The target was the lasso peptide biosynthesis PqqD family chaperone from Litorilinea aerophila.

Target sequence: MHLTDSTDSLSLASWVVATKDQIAAQFGDEVVVLGFQTGSYYGLGGVGVTIWNLLQEPRTVAEIRDRLCAEYDVAPEQCEQDLLSFLRQLAQKDLIQVLAQPPL

Starting binder sequence: NLSKEELQKLFQKELKKLYEIRKEILKELGLENYFYESKKSYKNGLERPFIFDYDDDDDDDDDKYEYKKIFDEIFKNSPFYKEVMKYLQ

Structure prediction before any mutation:
């Protein structure tokens, strides 16, 4: 049957939000996320902590990029590339939901 | 039964303790500055976004290996993790 591959559909127009089936906590300068489905746990670091905090509410990828570029001294093209790569990794680990339109 | 919010607060308390324990272990091993050798940073020392699996031994970025392995050993065997895994069953 058809399987949704959210990483292939990820674009600047996509809405993204952290899944609800996890807990996360600060660990020094990092965040550790524990997923409820498998009990797997991951570390998030660098600018990824800022991105994770933004993901606690539904946002477009473009909005996240704009906020990162406003906060950090980084070229927009580099920011977009890094952001999309990071979000794809989160989606592959089932830590975010990728939506075509905002959740209700 | 604990709510997700209660689990989150307990998780924060557990991680705060584990951070101090790992810091002491790294200090005793002479590795307290081990993880500061990041290869991929933005201008002005900001680290690019990254995510890692704590129990992944195949990571080519060796500057975080002991950091990850010590955390994994402490956390996976903690009473907190064992209780969370029972709760999620």
């Amino acid at each position: 049957m058809h399987l949704t591959d959210s990483t292939d559909s990820l674009s600047l127009a996509s809405w993204v939000v952290a899944t609800k089936d996890q807990i996360a906590a600060q660990f020094g300068d990092e965040v550790v996320v524990l997923g409820f489905q498998t009990g797997s746990y991951y570390g998030l670091g660098g600018v990824g902590v800022t991105i994770w905090n933004l993901l606690q509410e539904p946002r477009t990828v473009a909005e996240i990029r704009d906020r990162l570029c406003a906060e950090y001294d980084v070229a927009p093209e580099q920011c977009e590339q890094d952001l999309l790569s990071f979000l794809r990794q989160l989606a592959q680990k089932d830590l975010i939901q990728v939506l075509a339109q905002p959740p209700l | 039964n604990l709510s997700k919010e209660e689990l989150q607060k307990l998780f924060q308390k557990e991680l705060k303790k584990l951070y101090e324990i790992r810091k002491e272990i790294l200090k005793e091993l002479g590795l307290e500055n081990y993880f500061y050798e990041s290869k991929k940073s933005y201008k002005n020392g900001l680290e690019r976004p990254f995510i890692f699996d704590y129990d992944d031994d195949d990571d080519d970025d060796d500057d975080k290996y002991e950091y990850k392995k010590i955390f994994d050993e402490i956390f996976k065997n903690s009473p907190f993790y064992k209780e969370v895994m029972k709760y999620l069953q």

All structures and changes in binding were predicted by computation, and none was measured in the laboratory.

Swapping in Y42S was predicted to leave the starting design an about equally good binder. In a binder loop, Tyr42 had packed against the target's Val47, Val74 and Asp82 and hydrogen-bonded to Asp82. The much shorter serine kept no steady contact, although binder Glu47 gained packing against target Gly46. The ring appeared dispensable in this background, and the starting design remained the incumbent.

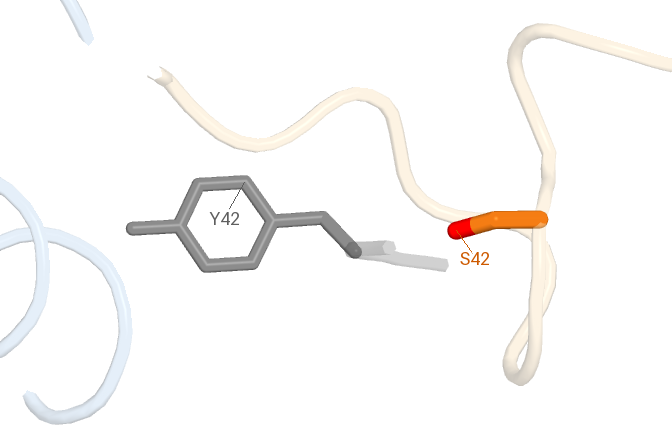
Y42S, with the old binder laid onto the new pose and no target residue near enough to draw; close-ups show old side chains in gray, new ones in orange and target residues in blue. Throughout, dashed lines are the polar contacts of just the one model drawn; the discussion ignores those that don't recur across predictions.

After F11I, the predicted affinity for the target was much lower. Phe11, in the binder's first helix, had lain across the target's Ile23, Ala24, Ala25, Val32 and Leu34, whereas isoleucine reached only Ile23. Binder Gln12 and Leu15 also lost their packing on target Ala25. A shorter, branched side chain probably could not cover this broad nonpolar patch as the ring had.

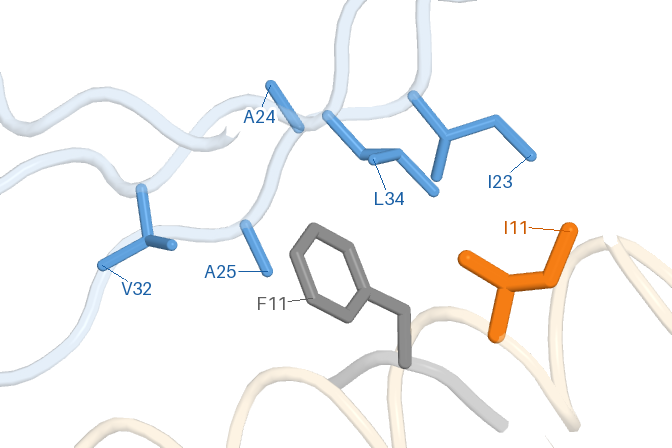
F11I beside target Ile23, Ala24, Ala25, Val32 and Leu34.

With I51D, the modelled association with the target seemed to hold. Ile51, in the binder's strand, had packed against the target's Tyr42, Leu44, Phe86, Gln89 and Lys93. The pose shifted, and the aspartate made a backbone hydrogen bond with target Gly43 while lying near the like-charged Glu30. New packing by binder Tyr42 and Leu46 may have offset the lost nonpolar contacts. The mutation was not kept.

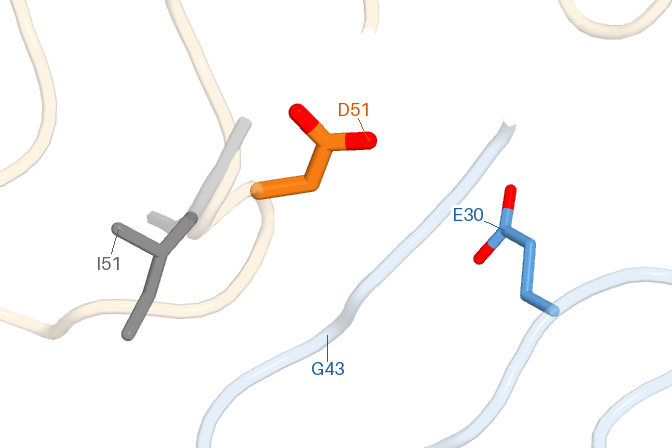
I51D with target Glu30 and Gly43, the old binder laid onto the new pose.

Swapping in K4L and F11I together gave a far weaker predicted binder. Lys4, in the binder's first helix, had hydrogen-bonded to the backbone of target Lys20 and packed on Ile23 and Phe36; leucine made no lasting contact. Ile11 again touched only target Ile23. Since F11I alone had caused a large decline, the effect of K4L could not be judged.

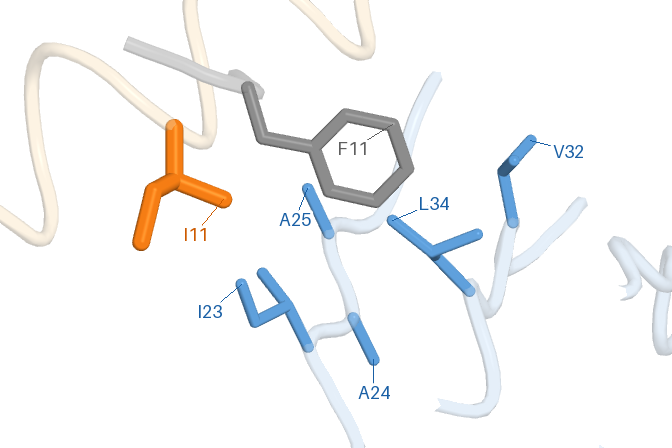
F11I in the double mutant, with target Ile23, Ala24, Ala25, Val32 and Leu34.

After F75Y, the computed affinity was much lower. Phe75, in the binder's second helix, had rested on the target's Leu34 and Tyr41, and tyrosine retained only Tyr41. Binder Tyr81 also lost its packing on Leu34 and its hydrogen bond to the backbone of target Gly39. The added hydroxyl may have been hard to accommodate among these nonpolar groups, disturbing the neighbouring helix.

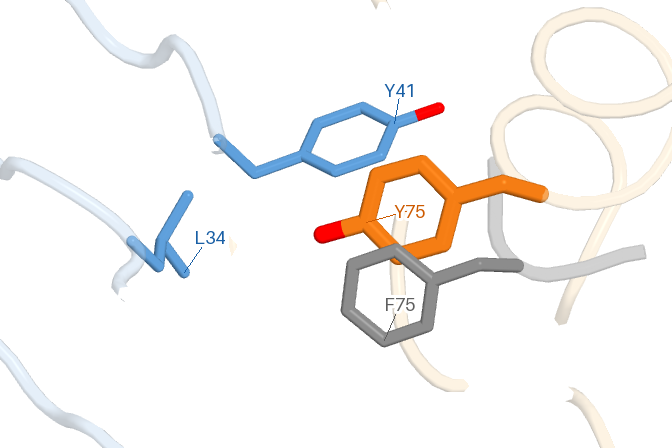
F75Y beside target Leu34 and Tyr41.

With F11Q, the predicted association seemed to deteriorate sharply. The mutant could not be placed on the target with confidence, so no contacts could be assigned to the glutamine. Both a polar amide and an aliphatic side chain had now fared badly at binder position 11, suggesting that the patch from target Ile23 to Leu34 needed a large, flat, nonpolar partner.

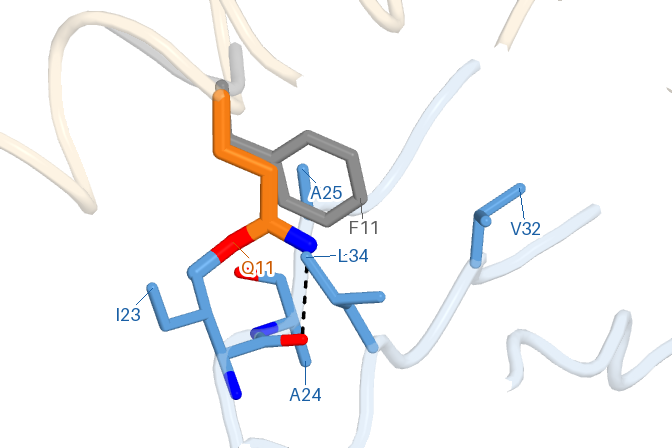
F11Q with target Ile23, Ala24, Ala25, Val32 and Leu34.

Swapping in F80Y was predicted to leave a much weaker binder. Phe80, in the binder's third helix, had packed on target Ile23, but tyrosine had no stable contact. Binder Phe75 and Tyr81 both came away from target Leu34, and Tyr81 lost its bond to Gly39. As with F75Y, an extra hydroxyl seemed to unsettle a whole cluster of aromatic side chains.

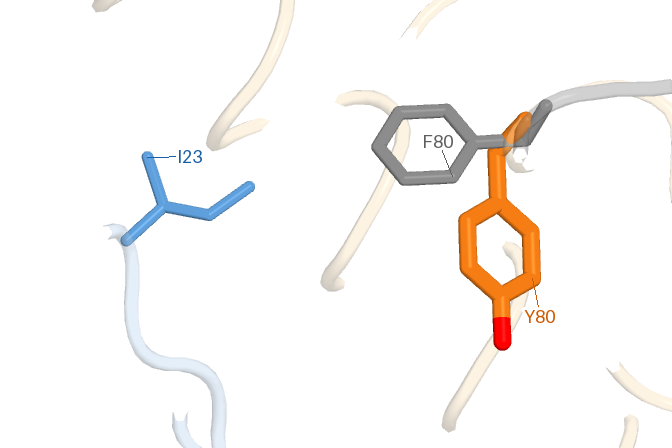
F80Y beside target Ile23.

After R48H and P49H, the predicted affinity was about the same. In the loop before the binder's strand, Arg48 had formed a salt bridge with target Asp82, and Pro49 had packed on the target's Val47, Ile51, Asp82 and Phe86. His48 made no steady contact, while His49 kept Val47 and Phe86 and added a backbone hydrogen bond with target Gly45. The salt bridge appeared expendable in this combination, and the incumbent was unchanged.

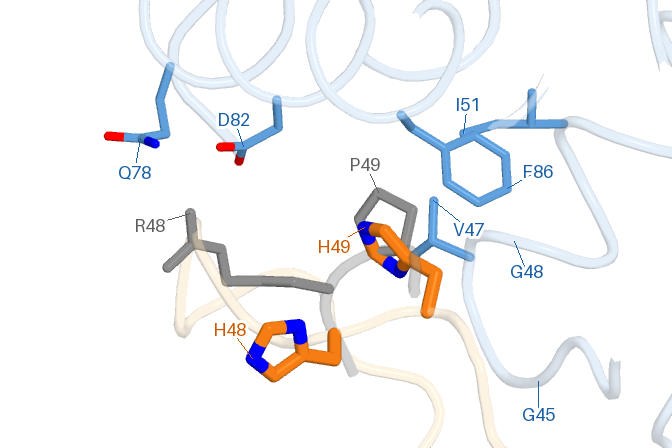
R48H and P49H with target Gly45, Val47, Ile51, Asp82 and Phe86.

With Y81F, the computed association seemed to hold. In the binder's third helix, phenylalanine preserved the packing of Tyr81 on target Leu34 and Tyr41 but could not hydrogen-bond to the Gly39 backbone. That bond evidently mattered little, so its loss was unlikely by itself to account for the F75Y and F80Y results. The mutation was not retained.

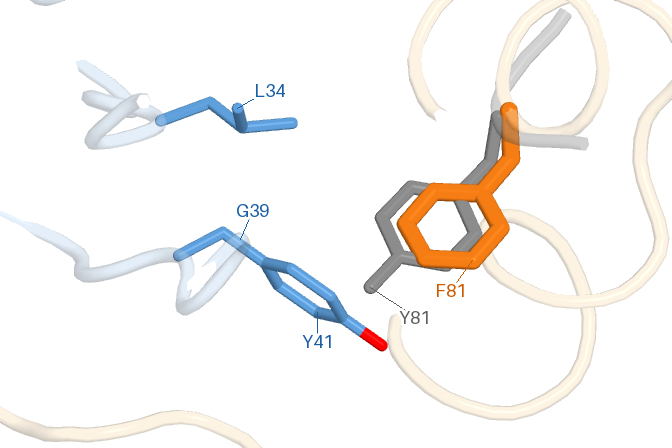
Y81F with target Leu34, Gly39 and Tyr41.

Swapping in Y67R produced a stronger predicted binder, which became the incumbent. Tyr67, in the binder's second helix, had only grazed the target's Phe27 and Glu30, and arginine made no persistent contact. Elsewhere, binder Tyr42 gained packing on target Tyr72, while binder Phe75 lost Leu34. These contacts did not explain the gain. One possibility was that a positive charge helped a binder rich in aspartate approach the acidic region around target Glu30.

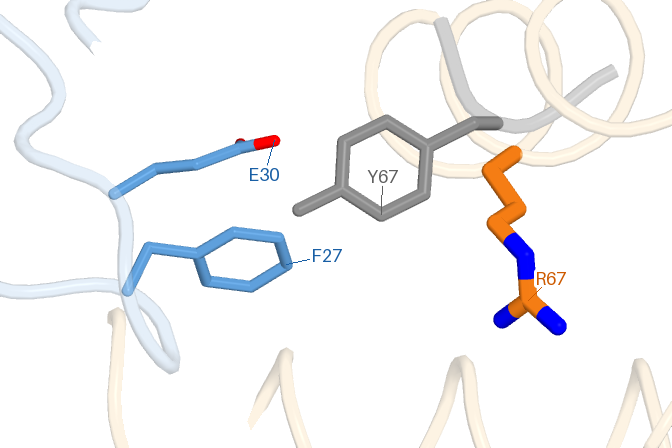
Y67R with target Phe27 and Glu30.

After F50Y and F71Q were added to the new incumbent, the predicted affinity was much lower. In the binder's strand, Tyr50 kept the backbone hydrogen bond to target Gly45 and the packing on Gly45 and Gly46, and added a hydrogen bond to Glu30. In the second helix, Phe71 had packed on the target's Phe27, Val32 and Tyr41, but glutamine touched only Phe27. Loss of that nonpolar cover was the likelier cause, although neither mutation was tested alone.

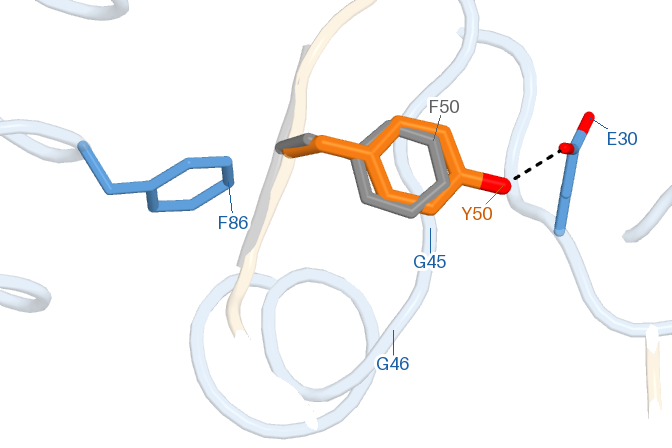
F50Y in the mutant also carrying F71Q, with target Glu30, Gly45, Gly46 and Phe86.

With E47L, the modelled association seemed to deteriorate. Glu47, in a binder loop, had made a backbone hydrogen bond with target Val47. Leucine instead packed among the target's Val47, Leu68, Tyr72, Val74, Cys79 and Asp82, with a backbone hydrogen bond to Asp82. However, binder Tyr42 lost its hold on Asp82, and binder Lys43 left target Asp73. The leucine may have reached this site only by rearranging the loop, at a cost its new packing did not repay.

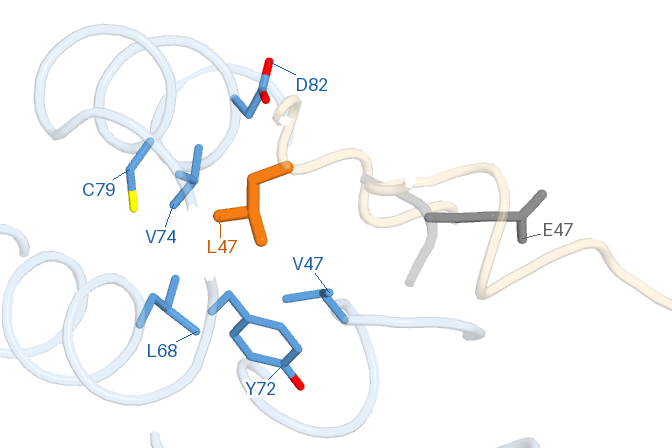
E47L with target Val47, Leu68, Tyr72, Val74, Cys79 and Asp82, the old binder laid onto the new pose.

Swapping in L46K was predicted to leave an equally good binder, and it was not kept. Leu46, in the same binder loop, had touched the target's Val47 and Tyr72, and lysine retained Tyr72. Its long aliphatic stem could plausibly stand in for leucine while the charged tip stayed in solvent.

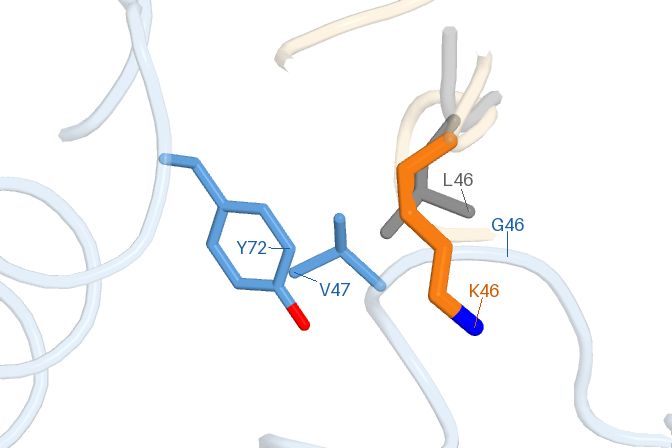
L46K with target Gly46, Val47 and Tyr72.

After R48Y and I51M, the computed affinity was lower. Binder Tyr48 gave up the salt bridge to target Asp82 and packed on Gly45. Binder Met51 kept most of the isoleucine's partners, exchanging target Gln89 for Leu90. Nearby, binder Glu47 and Pro49 lost contact with target Val47, while binder Phe50 gained it. Earlier mutants had lost the salt bridge without a predicted penalty, so the cause was unclear and could not be assigned to either mutation.

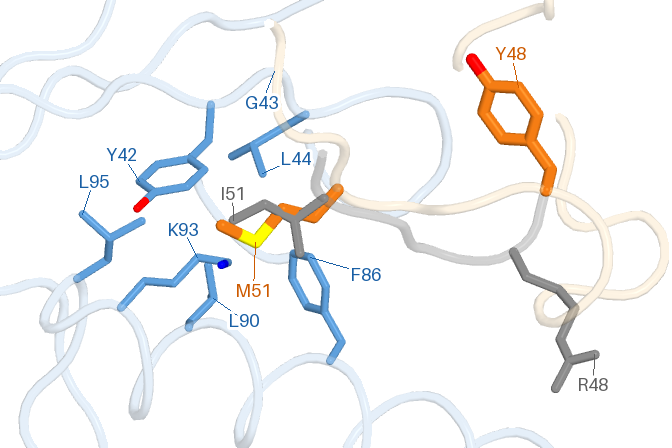
R48Y and I51M with target Tyr42, Leu44, Phe86, Leu90 and Lys93.

With Y42V, the predicted association seemed to deteriorate. Valine lost the packing of binder Tyr42 on the target's Val47, Tyr72, Val74 and Asp82, together with the hydrogen bond to Asp82, and binder Lys43 left target Asp73. Serine had also lost contact here with no apparent cost, so removing the ring was not a sufficient explanation. The branched valine may have suited the loop poorly, or the tyrosine may have mattered more after Y67R.

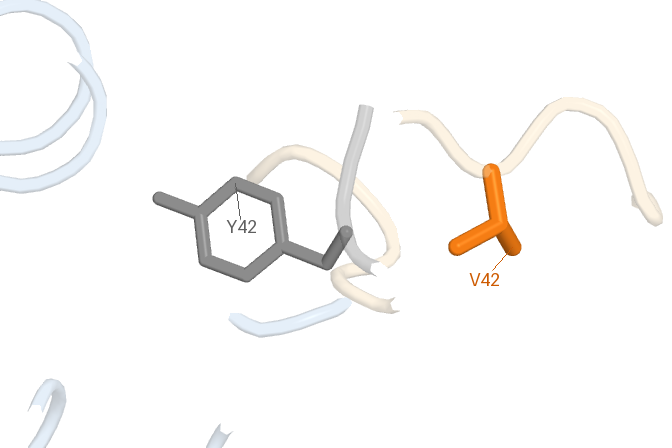
Y42V, with the old binder laid onto the new pose and no target residue near enough to draw.

Swapping in F50Y and V84F gave a stronger predicted binder, and this mutant became the incumbent. Binder Tyr50 again added a hydrogen bond to target Glu30 while preserving the strand contacts. In the binder's third helix, Val84 had reached only target Leu34, whereas phenylalanine extended to Phe36 and Gly39. Binder Lys4 and Leu7 gained packing on Phe36 and Phe75 regained Leu34, although Tyr81 lost Leu34 and Gly39. Fuller nonpolar packing and the new bond could each have contributed. The result also pointed further to F71Q as the liability in the earlier pairing with F50Y.

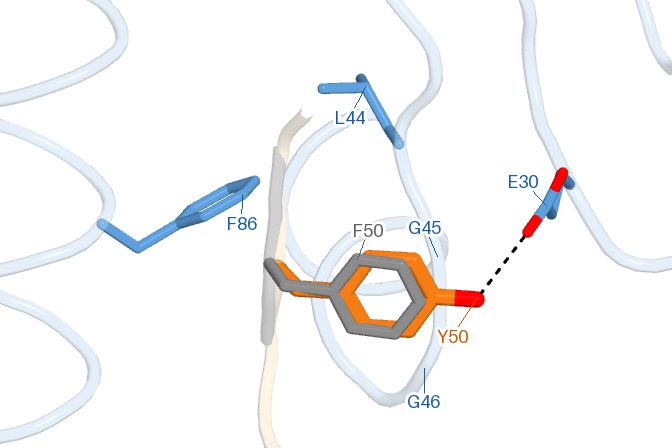
F50Y in the mutant also carrying V84F, with target Glu30, Leu44, Gly45, Gly46 and Phe86.

After Q8L, the predicted affinity was essentially that of the incumbent, which was retained. Gln8, in the binder's first helix, had packed on target Ile23 and hydrogen-bonded to the backbone of Ala24. Leucine kept only the packing, suggesting that the bond added little or that a more hydrophobic side chain made up for it.

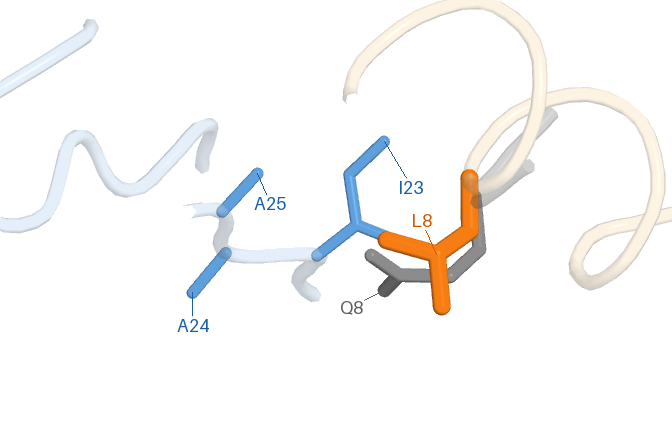
Q8L with target Ile23, Ala24 and Ala25.

With L46K, now tested alongside F50Y and V84F, the modelled association again seemed to hold. Binder Leu46 had no steady contact in this incumbent, while lysine packed on the target's Val47 and Tyr72. A close approach between the like charges of binder Glu37 and target Glu30 also disappeared. These changes brought no evident benefit, and the mutation was not carried forward.

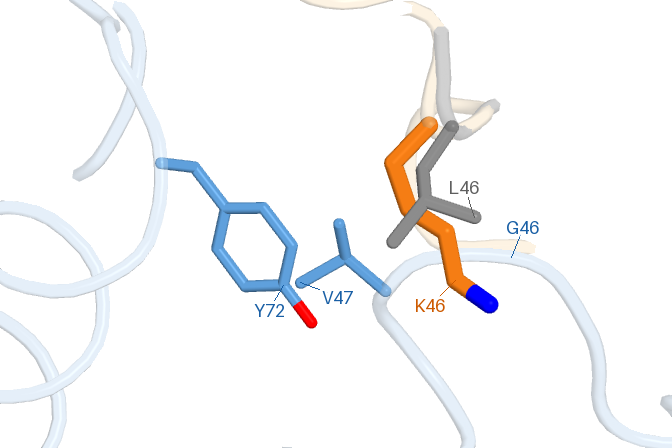
L46K in this background, with target Gly46, Val47 and Tyr72.

Swapping in D55Q was predicted to leave an equally good binder. Asp55, in the loop after the binder's strand, had made no lasting contact, whereas glutamine packed on target Tyr41. Binder Tyr54 also gained a backbone hydrogen bond with Tyr41. These additions at the edge of the interface apparently counted for little, and the incumbent stood.

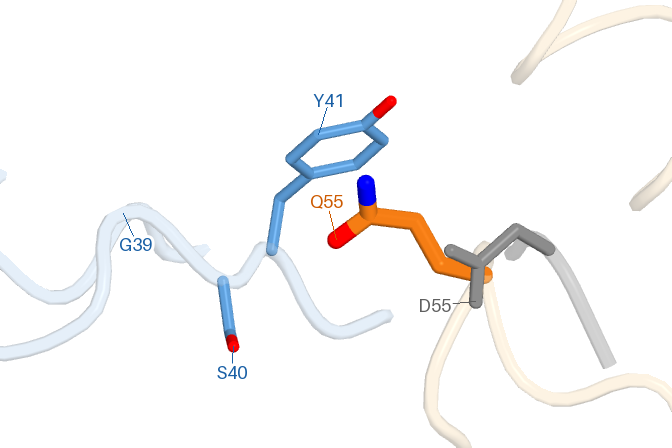
D55Q with target Gly39, Ser40 and Tyr41.

The best design overall carried Y67R, F50Y and V84F. It was predicted to bind better than the starting design, through a confidently modelled interface.

Final binder sequence: NLSKEELQKLFQKELKKLYEIRKEILKELGLENYFYESKKSYKNGLERPYIFDYDDDDDDDDDKYERKKIFDEIFKNSPFYKEFMKYLQ

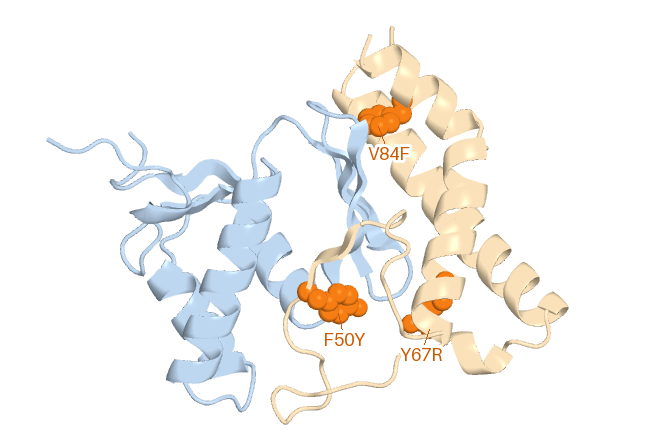
The final complex, with the target in pale blue, the binder in pale orange and side chains that differ from the start as orange spheres.

The predictions favored broad aromatic cover of the target's nonpolar face, formed by Ile23, Ala25, Phe27, Val32, Leu34, Phe36 and Tyr41. Phenylalanine was preferred at binder positions 11, 75 and 80, and probably at 71 and 84, where the evidence came from double mutants. Position 81 accepted either phenylalanine or tyrosine. Beside this face, binder residues 50 to 52 paired through their backbone with target Gly43 and Gly45, and Tyr50 could also hydrogen-bond to Glu30. Arginine was favored over tyrosine at binder position 67 despite making no steady contact.

Binder positions 8, 46 and 55 tolerated the substitutions tried, and the salt bridge to target Asp82 appeared optional. The changes to avoid were smaller or polar side chains at binder position 11 and probably 71, added hydroxyls at 75 and 80, and, less severely, valine at 42, leucine at 47 and the pairing of Tyr48 with Met51. Above all, the predictions favored keeping the binder's phenylalanine cluster intact over adding contacts from its loops.